# Nanobody designs against a SPOR domain-containing protein from Peptococcaceae bacterium

Target sequence: MADWINGPCFYVSCVDGDKFVLLAGPFRTHQEALDLVDKAAKLACKLDRKAAFYSFGTVKMADGHKQGILNKYLGV

Starting nanobody, numbered sequentially along the chain: EVKLVESGGGLVQPGGSLRLSCAASGSTGRFDIMGWYRQTPGKQRDLVADITFSGDTAYGDSVKGRFTISRDNTKNTVYLQMNSLKPEDTAVYYCYGFSFSDGEYWGQGTQVTVSS

The two are predicted to dock like this:
């Protein structure tokens, strides 16, 4: 079952140069995404050690039709 | 150019088994997550199973206990052992790969049909 959001929403994101990955989300509030940034970053680094060089944070998106890639491993 | 190539699909009777394989061709990179999704006509692709490079797994609820995902990291290959197959498992099965370096890749799909 997909939980998606029509309208503005937040994700945990990962940026490496011009590459952009939606790690977790969608979330209705910024705080929900912020609360998961550290956990998502640790998981990303466990999966790929080069992720230690990536920028992790949050992003506001126009809609939440995509699921974050790590949702199932983060329990969201 | 990286391509995911599936094999092992086909026709099988209810209660039977199939083993799907998917190998990355044209790449020496690693996939951080590999897995399988399936799609029936008129429906969205659903997760069947995926597996991380370190061996952590996730399964769709309808296949837990019947399907087993595994991978060979030295060959960039993922396997899906499907046991106790049911007619509702009939679908096109797509191989999936994700790397933080290169993004998402999808195979062309292989048909699995479970019918008497």
């Amino acid at each position: 079952m997909a939980d998606w959001i029509n309208g503005p929403c937040f994700y945990v994101s990962c940026v490496d140069g011009d590459k952009f990955v939606l790690l977790a989300g969608p979330f209705r509030t910024h705080q929900e995404a912020l609360d998961l940034v550290d956990k998502a970053a640790k998981l990303a680094c466990k999966l790929d050690r080069k992720a230690a060089f990536y920028s992790f944070g949050t992003v506001k998106m126009a809609d939440g039709h995509k699921q974050g890639i790590l949702n199932k491993y983060l329990g969201v | 150019e990286v391509k995911l190539v599936e094999s092992g699909g086909g026709l099988v009777q209810p209660g039977g088994s199939l083993r799907l394989s998917c190998a990355a061709s044209g790449s020496t990179g690693r996939f951080d997550i590999m897995g399988w999704y399936r799609q029936t006509p008129g429906k969205q692709r659903d997760l069947v199973a995926d597996i991380t490079f370190s061996g952590d797994t996730a399964y769709g609820d309808s296949v837990k206990g019947r399907f087993t995902i595994s991978r060979d990291n030295t060959k960039n290959t993922v396997y899906l052992q499907m046991n106790s197959l049911k007619p509702e498992d009939t679908a096109v099965y797509y191989c999936y790969g994700f790397s933080f370096s290169d993004g998402e890749y999808w195979g062309q799909g292989t048909q699995v049909t479970v019918s008497s």

All structures here are computed models, and the binding outcomes are predictions drawn from them, not measurements.

## I33G and T57I

Problem: Do I33G and T57I make the starting binder stickier in the model?

Solution: No, it is predicted to be less sticky, with no reliable pose. In the baseline, CDR1's Ile33 grazes target Ile69, Leu70 and Tyr73, and CDR2's Thr57 grazes that tyrosine. Glycine removes a side chain and may loosen the loop, but either change could be responsible.

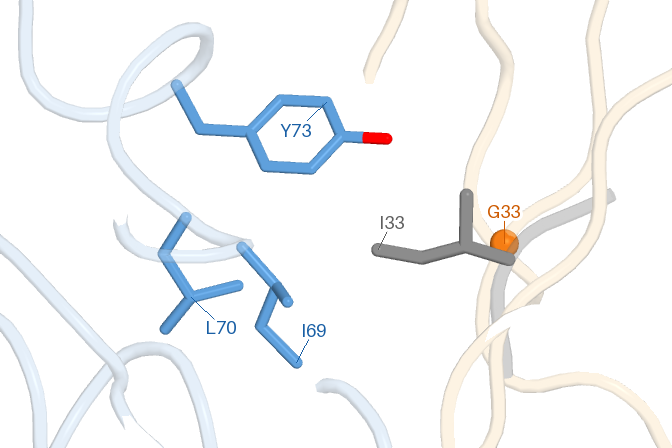
I33G beside target Ile69, Leu70 and Tyr73, with the old side chain gray, the new orange and target residues blue. Here and below, any dashes link polar atoms that lie close in one sampled model; the text follows the consensus of the predictions, so the two can differ.

## I33V and A58P

Problem: Assume I33V and A58P are introduced. Is binding predicted to drop?

Solution: Yes, it is predicted to drop, and the pose is uncertain. Valine shortens Ile33's reach, while proline constrains the backbone where CDR2's Ala58 rests against target Lys72. Their effects cannot be separated.

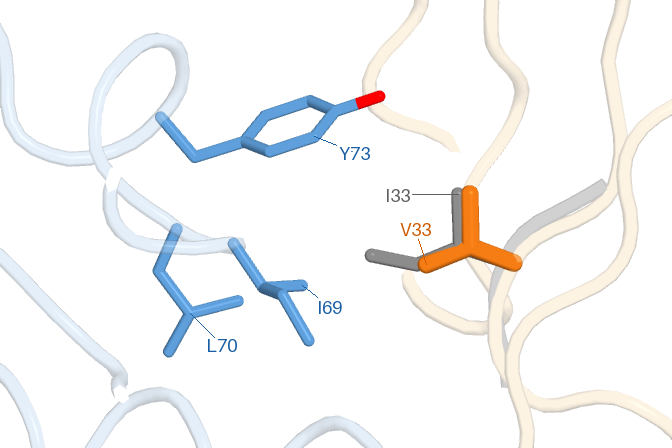
I33V, laid onto the baseline's pose, with target Ile69, Leu70 and Tyr73.

## F53I

Problem: Might the F53I variant be expected to bind more poorly?

Solution: No; it should bind better, and becomes the baseline. CDR2's Phe53 has no lasting target contact, whereas isoleucine nestles against Leu47 on a target helix. This hydrophobic fit apparently outweighs binder Asp32's lost packing against target Leu47 and Asp48.

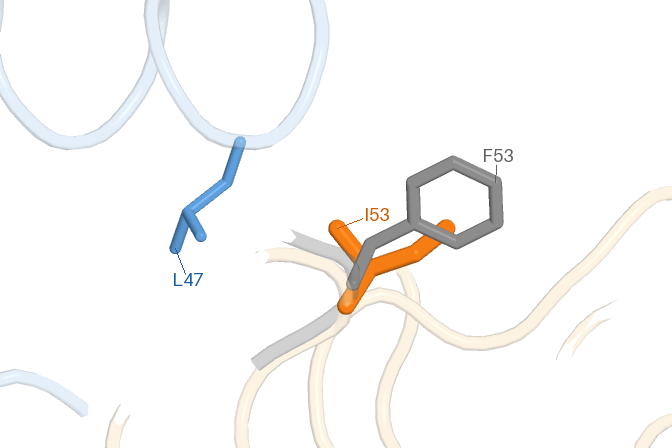
F53I with target Leu47.

## I53W

Problem: Tell me if I53W compromises predicted binding.

Solution: Yes, predicted binding is compromised. Tryptophan loses the contact with target Leu47, although binder Asp32 and Phe100 gain packing against target Asp48. With phenylalanine also failing to engage, this position seems to prefer a compact aliphatic group to a ring.

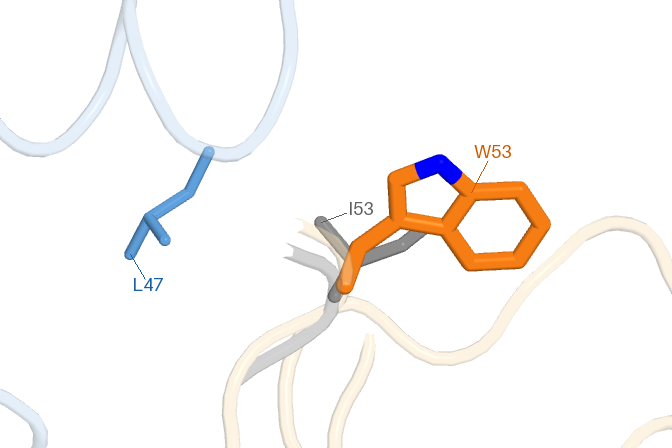
I53W with target Leu47.

## F98W

Problem: Does F98W make the modeled binder stickier?

Solution: Yes, it is predicted to be stickier, and Trp98 joins the baseline. Both rings at this CDR3 position lie against target Val21 and Ile69, but the larger indole may cover them more fully. Binder Ile33 also gains packing against target Ile69 and Tyr73, and binder Ser54 against target Lys46, while binder Asp50 and Ala58 lose some contact with Tyr73.

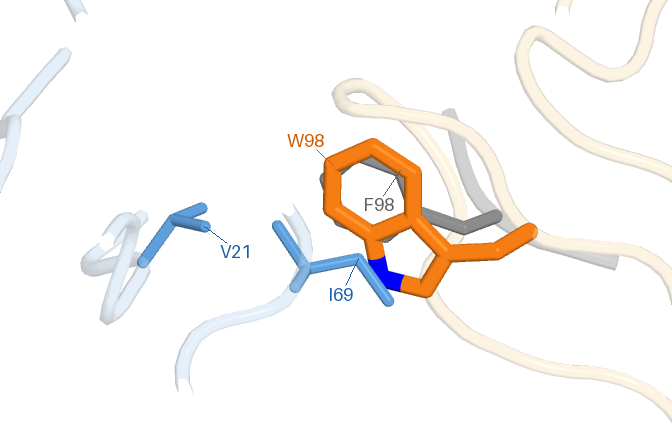
F98W with target Val21 and Ile69.

## T52Q

Problem: Assume T52Q is introduced. Is binding predicted to fall?

Solution: Yes, it is predicted to fall sharply, leaving no dependable pose. CDR2's Thr52 sits against target Leu47 and Tyr73. Glutamine's long, polar side chain probably suits these largely hydrophobic neighbors badly.

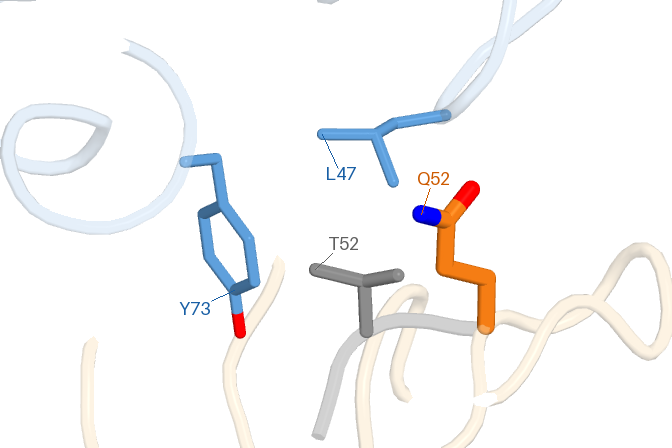
T52Q with target Leu47 and Tyr73.

## S54Y

Problem: Might the S54Y variant be expected to bind more poorly?

Solution: Yes, poorer binding is expected. CDR2's Ser54 touches target Lys46; tyrosine also reaches target Leu47 and hydrogen-bonds to the Lys46 backbone. However, binder Ile33 loses its packing, and binder Asp56 its salt bridge to Lys46. Accommodating the ring may cost more than it returns, even though binder Asp50 and Ala58 regain contacts with target Tyr73.

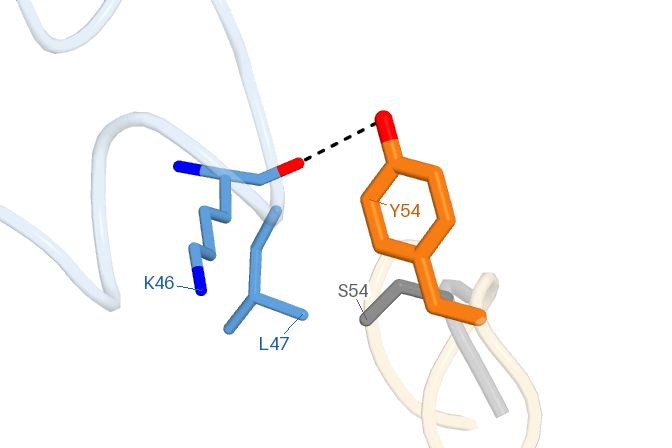
S54Y with target Lys46 and Leu47.

## T52L and S54I

Problem: Tell me if T52L with S54I compromises predicted binding.

Solution: It doesn't; it greatly strengthens predicted binding, and both enter the baseline. Leu52 keeps threonine's partners, target Leu47 and Tyr73, while Ile54 extends serine's contact from target Lys46 to Leu47. Binder Asp50 and Ala58 gain backbone hydrogen bonds with Tyr73, though some contacts go, including binder Asp56's salt bridge. Replacing hydroxyls with hydrocarbon plausibly buries the helix face better, but the credit belongs to the pair.

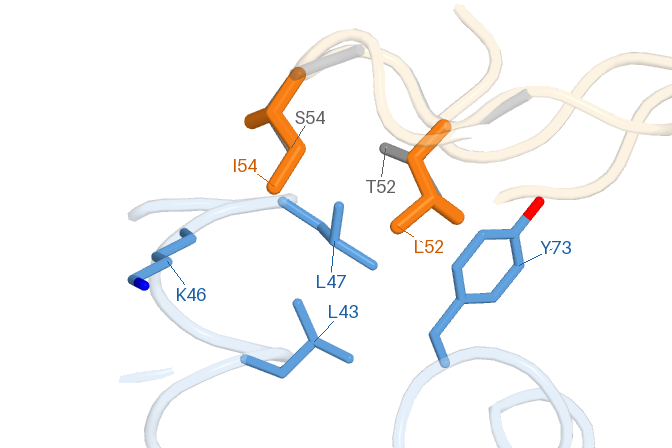
T52L and S54I with target Leu43, Lys46, Leu47 and Tyr73.

## T57V, A58N, Y96T and W98L

Problem: Do T57V, A58N, Y96T and W98L make the modeled binder stickier?

Solution: No, it is predicted to be far less sticky, without a trustworthy pose. Binder Thr57 and CDR3's Tyr96 only brush the target, whereas Ala58 meets target Lys72 and Tyr73, and Trp98 covers target Val21 and Ile69. Losing the indole is a reasonable suspect, but is not isolated.

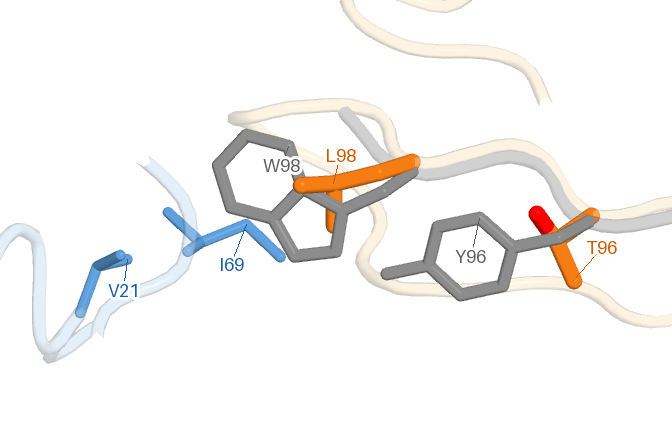
W98L and Y96T, laid onto the baseline's pose, with target Val21 and Ile69.

## D102S

Problem: Assume D102S is introduced. Is binding predicted to drop?

Solution: No, it is predicted to stay level, and the baseline keeps aspartate. Neither side chain at this CDR3 position holds a stable target contact, so the charge seems dispensable.

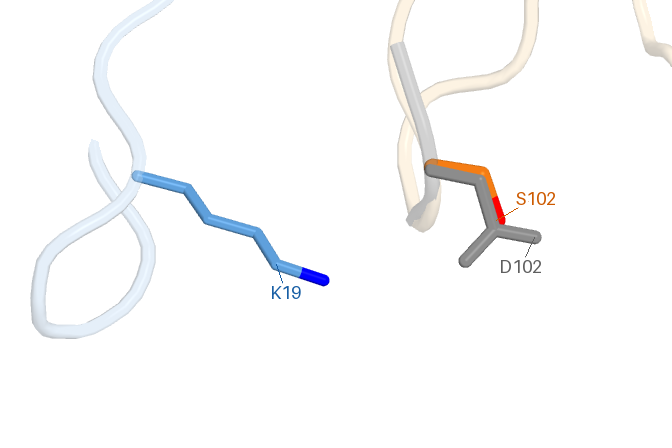
D102S with target Lys19.

## D32A, I51V, S101R and D102E

Problem: Might a variant with D32A, I51V, S101R and D102E be expected to bind more poorly?

Solution: No; it should bind better, and all four are carried forward. Ala32 in CDR1 still touches target Leu47 but removes a negative charge near target Asp48, which binder Phe100 now contacts while losing target Leu23. Val51, like isoleucine, skims target Tyr73, and Glu102 stays unengaged. Arg101 gives up serine's backbone hydrogen bond with target Lys19 and approaches the similarly charged target Lys50. Relieved repulsion at position 32 is a plausible, unproven explanation.

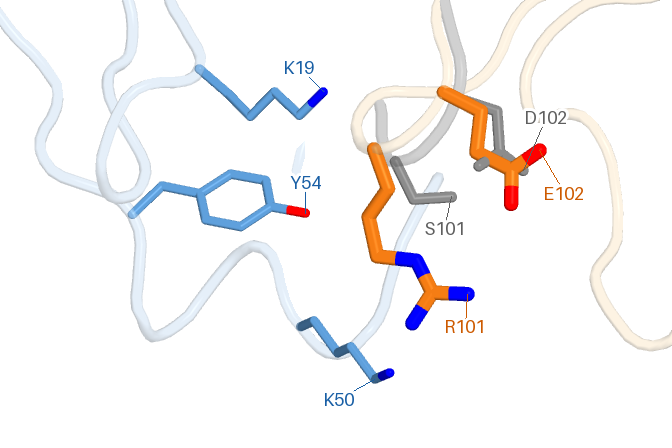
S101R and D102E with target Lys19, Lys50 and Tyr54.

## I33F, L52V, I54Q and T57Y

Problem: Tell me if combining I33F, L52V, I54Q and T57Y compromises predicted binding.

Solution: Yes, predicted binding is severely compromised, and no convincing pose emerges. Valine and glutamine reduce the hydrocarbon facing target Leu47, while new rings may crowd target Ile69 and Tyr73. Any of these could contribute.

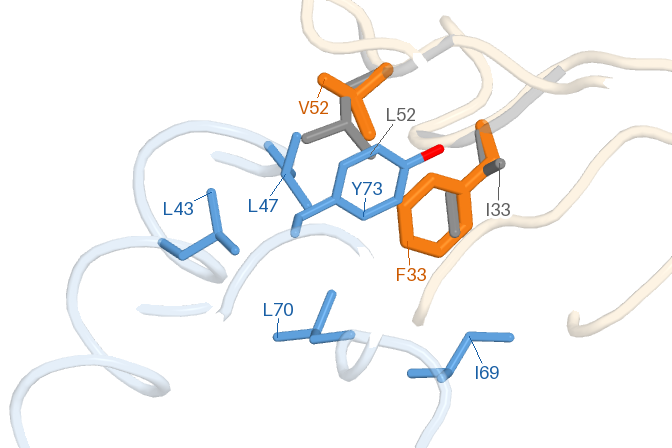
L52V and I33F with target Leu43, Leu47, Ile69, Leu70 and Tyr73.

## A58T

Problem: Does A58T make the modeled binder stickier?

Solution: No, it is predicted to be about equally sticky, so alanine stays. Threonine preserves the packing against target Lys72 and Tyr73 and the backbone hydrogen bond with Tyr73, adding another hydrogen bond there. That bond may merely repay the cost of taking its hydroxyl out of water.

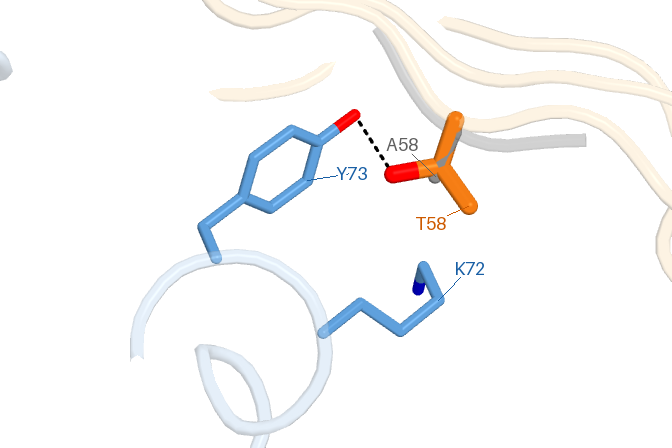
A58T with target Lys72 and Tyr73.

## V51I and R101S

Problem: Assume V51I and R101S are introduced. Is binding predicted to drop?

Solution: No, it is predicted to hold steady, and the baseline stands. Ile51 skims target Tyr73 as valine does, while Ser101 removes the charge near target Lys50 and restores the backbone hydrogen bond with target Lys19. These neutral reversals suggest the earlier gain comes from D32A, D102E or both.

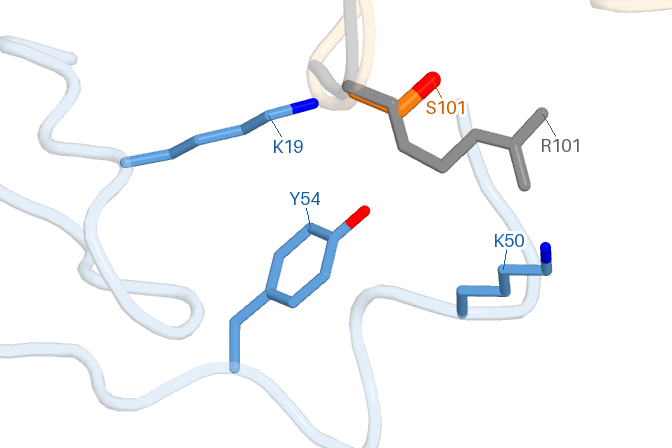
R101S with target Lys19, Lys50 and Tyr54.

## D50E, L52N, I54L and R101P

Problem: Might a variant with D50E, L52N, I54L and R101P be expected to bind more poorly?

Solution: Yes, poorer binding is expected. In CDR2, Glu50 keeps aspartate's salt bridge to target Lys72 and a hydrogen bond to target Tyr73, but loses the backbone bond and packing there. Asn52 and Leu54 retain their partners, and Pro101 meets target Lys19 and Tyr54. Binder Ala32 and Phe100 both lose target Leu47. Poorer burial of that leucine, now beside a polar asparagine, may contribute.

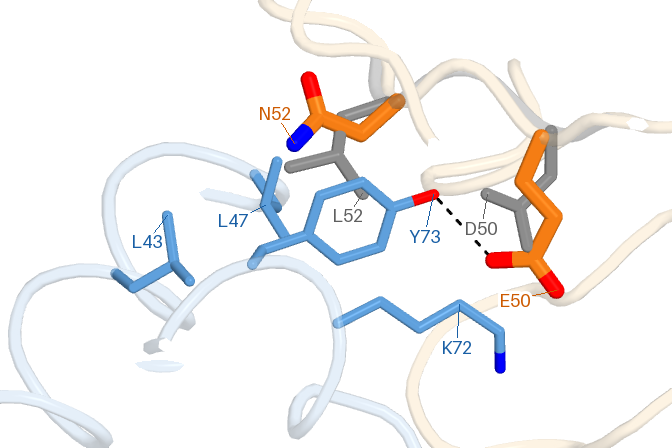
D50E and L52N with target Leu43, Leu47, Lys72 and Tyr73.

## I33S

Problem: Tell me if I33S compromises predicted binding.

Solution: Yes, predicted binding suffers. Small, polar serine loses isoleucine's contact with target Ile69. Binder Asp50 also loses its salt bridge to target Lys72, and binder Phe100 trades target Leu47 for Leu23. Ile33 thus seems to help seat the wider interface.

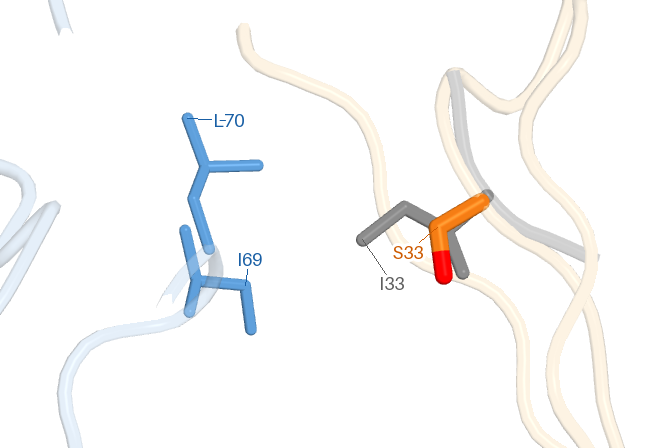
I33S with target Ile69 and Leu70.

## R101S

Problem: Does R101S alone make the modeled binder stickier?

Solution: No, it is predicted to be about equally sticky, and arginine remains. Serine again replaces the like-charge approach to target Lys50 with a backbone hydrogen bond to target Lys19. Both interactions may be too exposed to water to matter much.

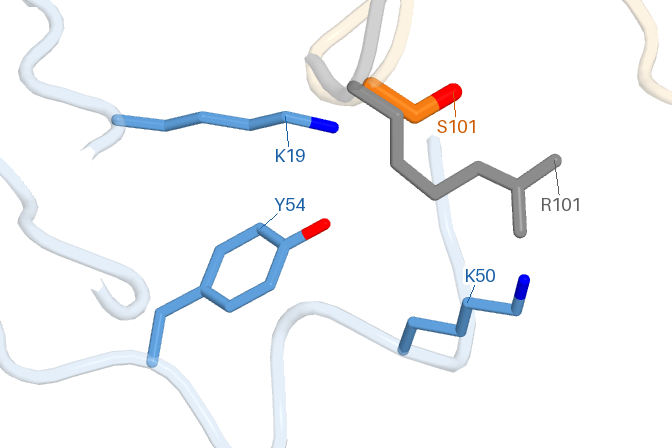
R101S with target Lys19, Lys50 and Tyr54.

## I54M, D56L, Y96H and R101F

Problem: Assume I54M, D56L, Y96H and R101F are introduced. Is binding predicted to drop?

Solution: Yes, it is predicted to drop. Met54 still meets target Lys46 and Leu47, and Leu56 still meets target Tyr73. His96 loses a faint touch on target Ile69, and binder Ala32 loses target Leu47. Phe101, meanwhile, spreads across a target patch including Cys14, Lys19, Val21 and Tyr54. The contacts do not readily explain the decline.

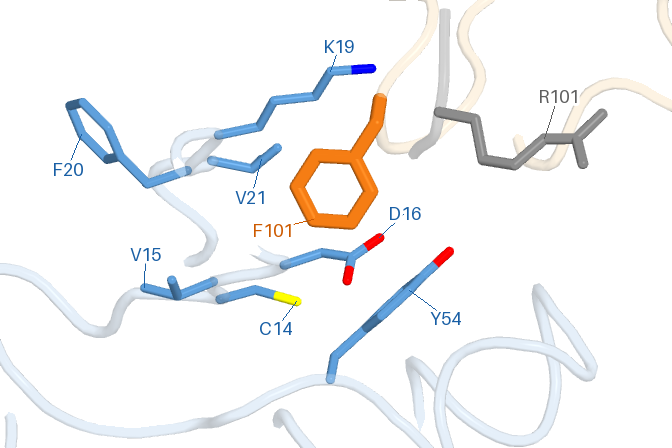
R101F with target Cys14, Val15, Asp16, Lys19, Phe20, Val21 and Tyr54.

## I33N, D50L, L52M and T57R

Problem: Might a variant with I33N, D50L, L52M and T57R be expected to bind more poorly?

Solution: Yes, much poorer binding is expected, and the pose is unreliable. Leu50 cannot reproduce aspartate's salt bridge to target Lys72 or its side-chain hydrogen bond to target Tyr73. Asn33 puts a polar group where isoleucine meets target Ile69, Met52 reshapes a hydrophobic contact, and Arg57 adds bulk and charge. No single cause is established.

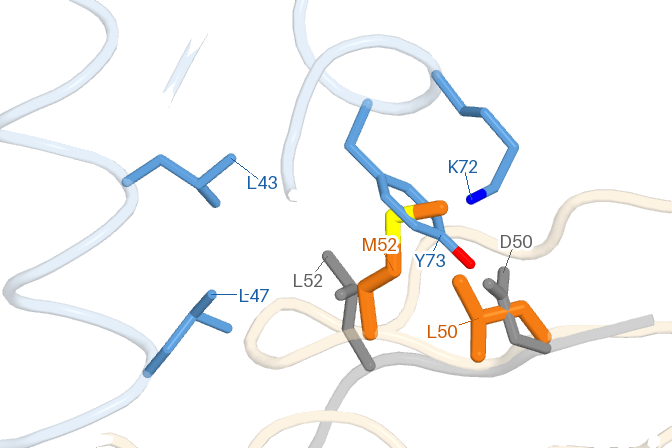
L52M and D50L, laid onto the baseline's pose, with target Leu43, Leu47, Lys72 and Tyr73.

## What this target wants from a binder

The best design carries D32A, I51V, T52L, F53I, S54I, F98W, S101R and D102E. It is predicted to bind far better than the start, with a confidently modeled interface.

Final sequence: EVKLVESGGGLVQPGGSLRLSCAASGSTGRFAIMGWYRQTPGKQRDLVADVLIIGDTAYGDSVKGRFTISRDNTKNTVYLQMNSLKPEDTAVYYCYGWSFREGEYWGQGTQVTVSS

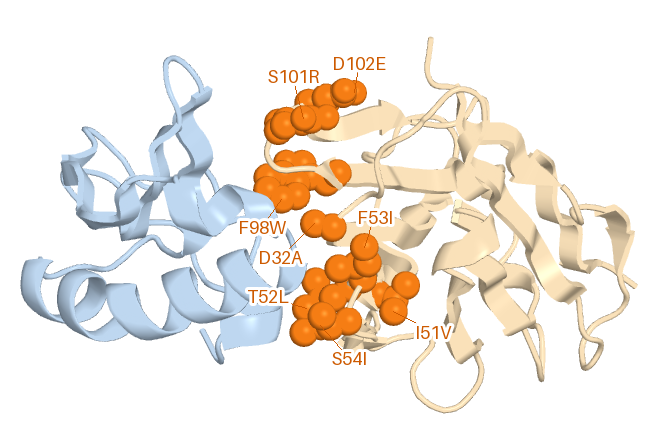
The final complex, with the target pale blue, the binder pale orange and side chains that differ from the start as orange spheres.

The predictions favor aliphatic side chains around target Leu47: binder Leu52, Ile53 and Ile54, with uncharged Ala32 alongside. They favor tryptophan at binder position 98, over target Val21 and Ile69, and isoleucine at 33, also against Ile69. The models retain binder Asp50 for its bonds to target Lys72 and Tyr73, and accept alanine or threonine at 58. Binder Phe100 contacts target Cys14, Ala44, Leu47, Asp48 and Tyr54, and the framework's own Leu47 meets target Lys72, though neither binder residue is varied here.

Binder positions 51, 101 and 102 appear to tolerate some variation. The predictions disfavor glutamine at 52, rings at 53, tyrosine at 54 and serine at 33, and they do not reliably reward extra contacts, especially when existing hydrophobic packing is disturbed.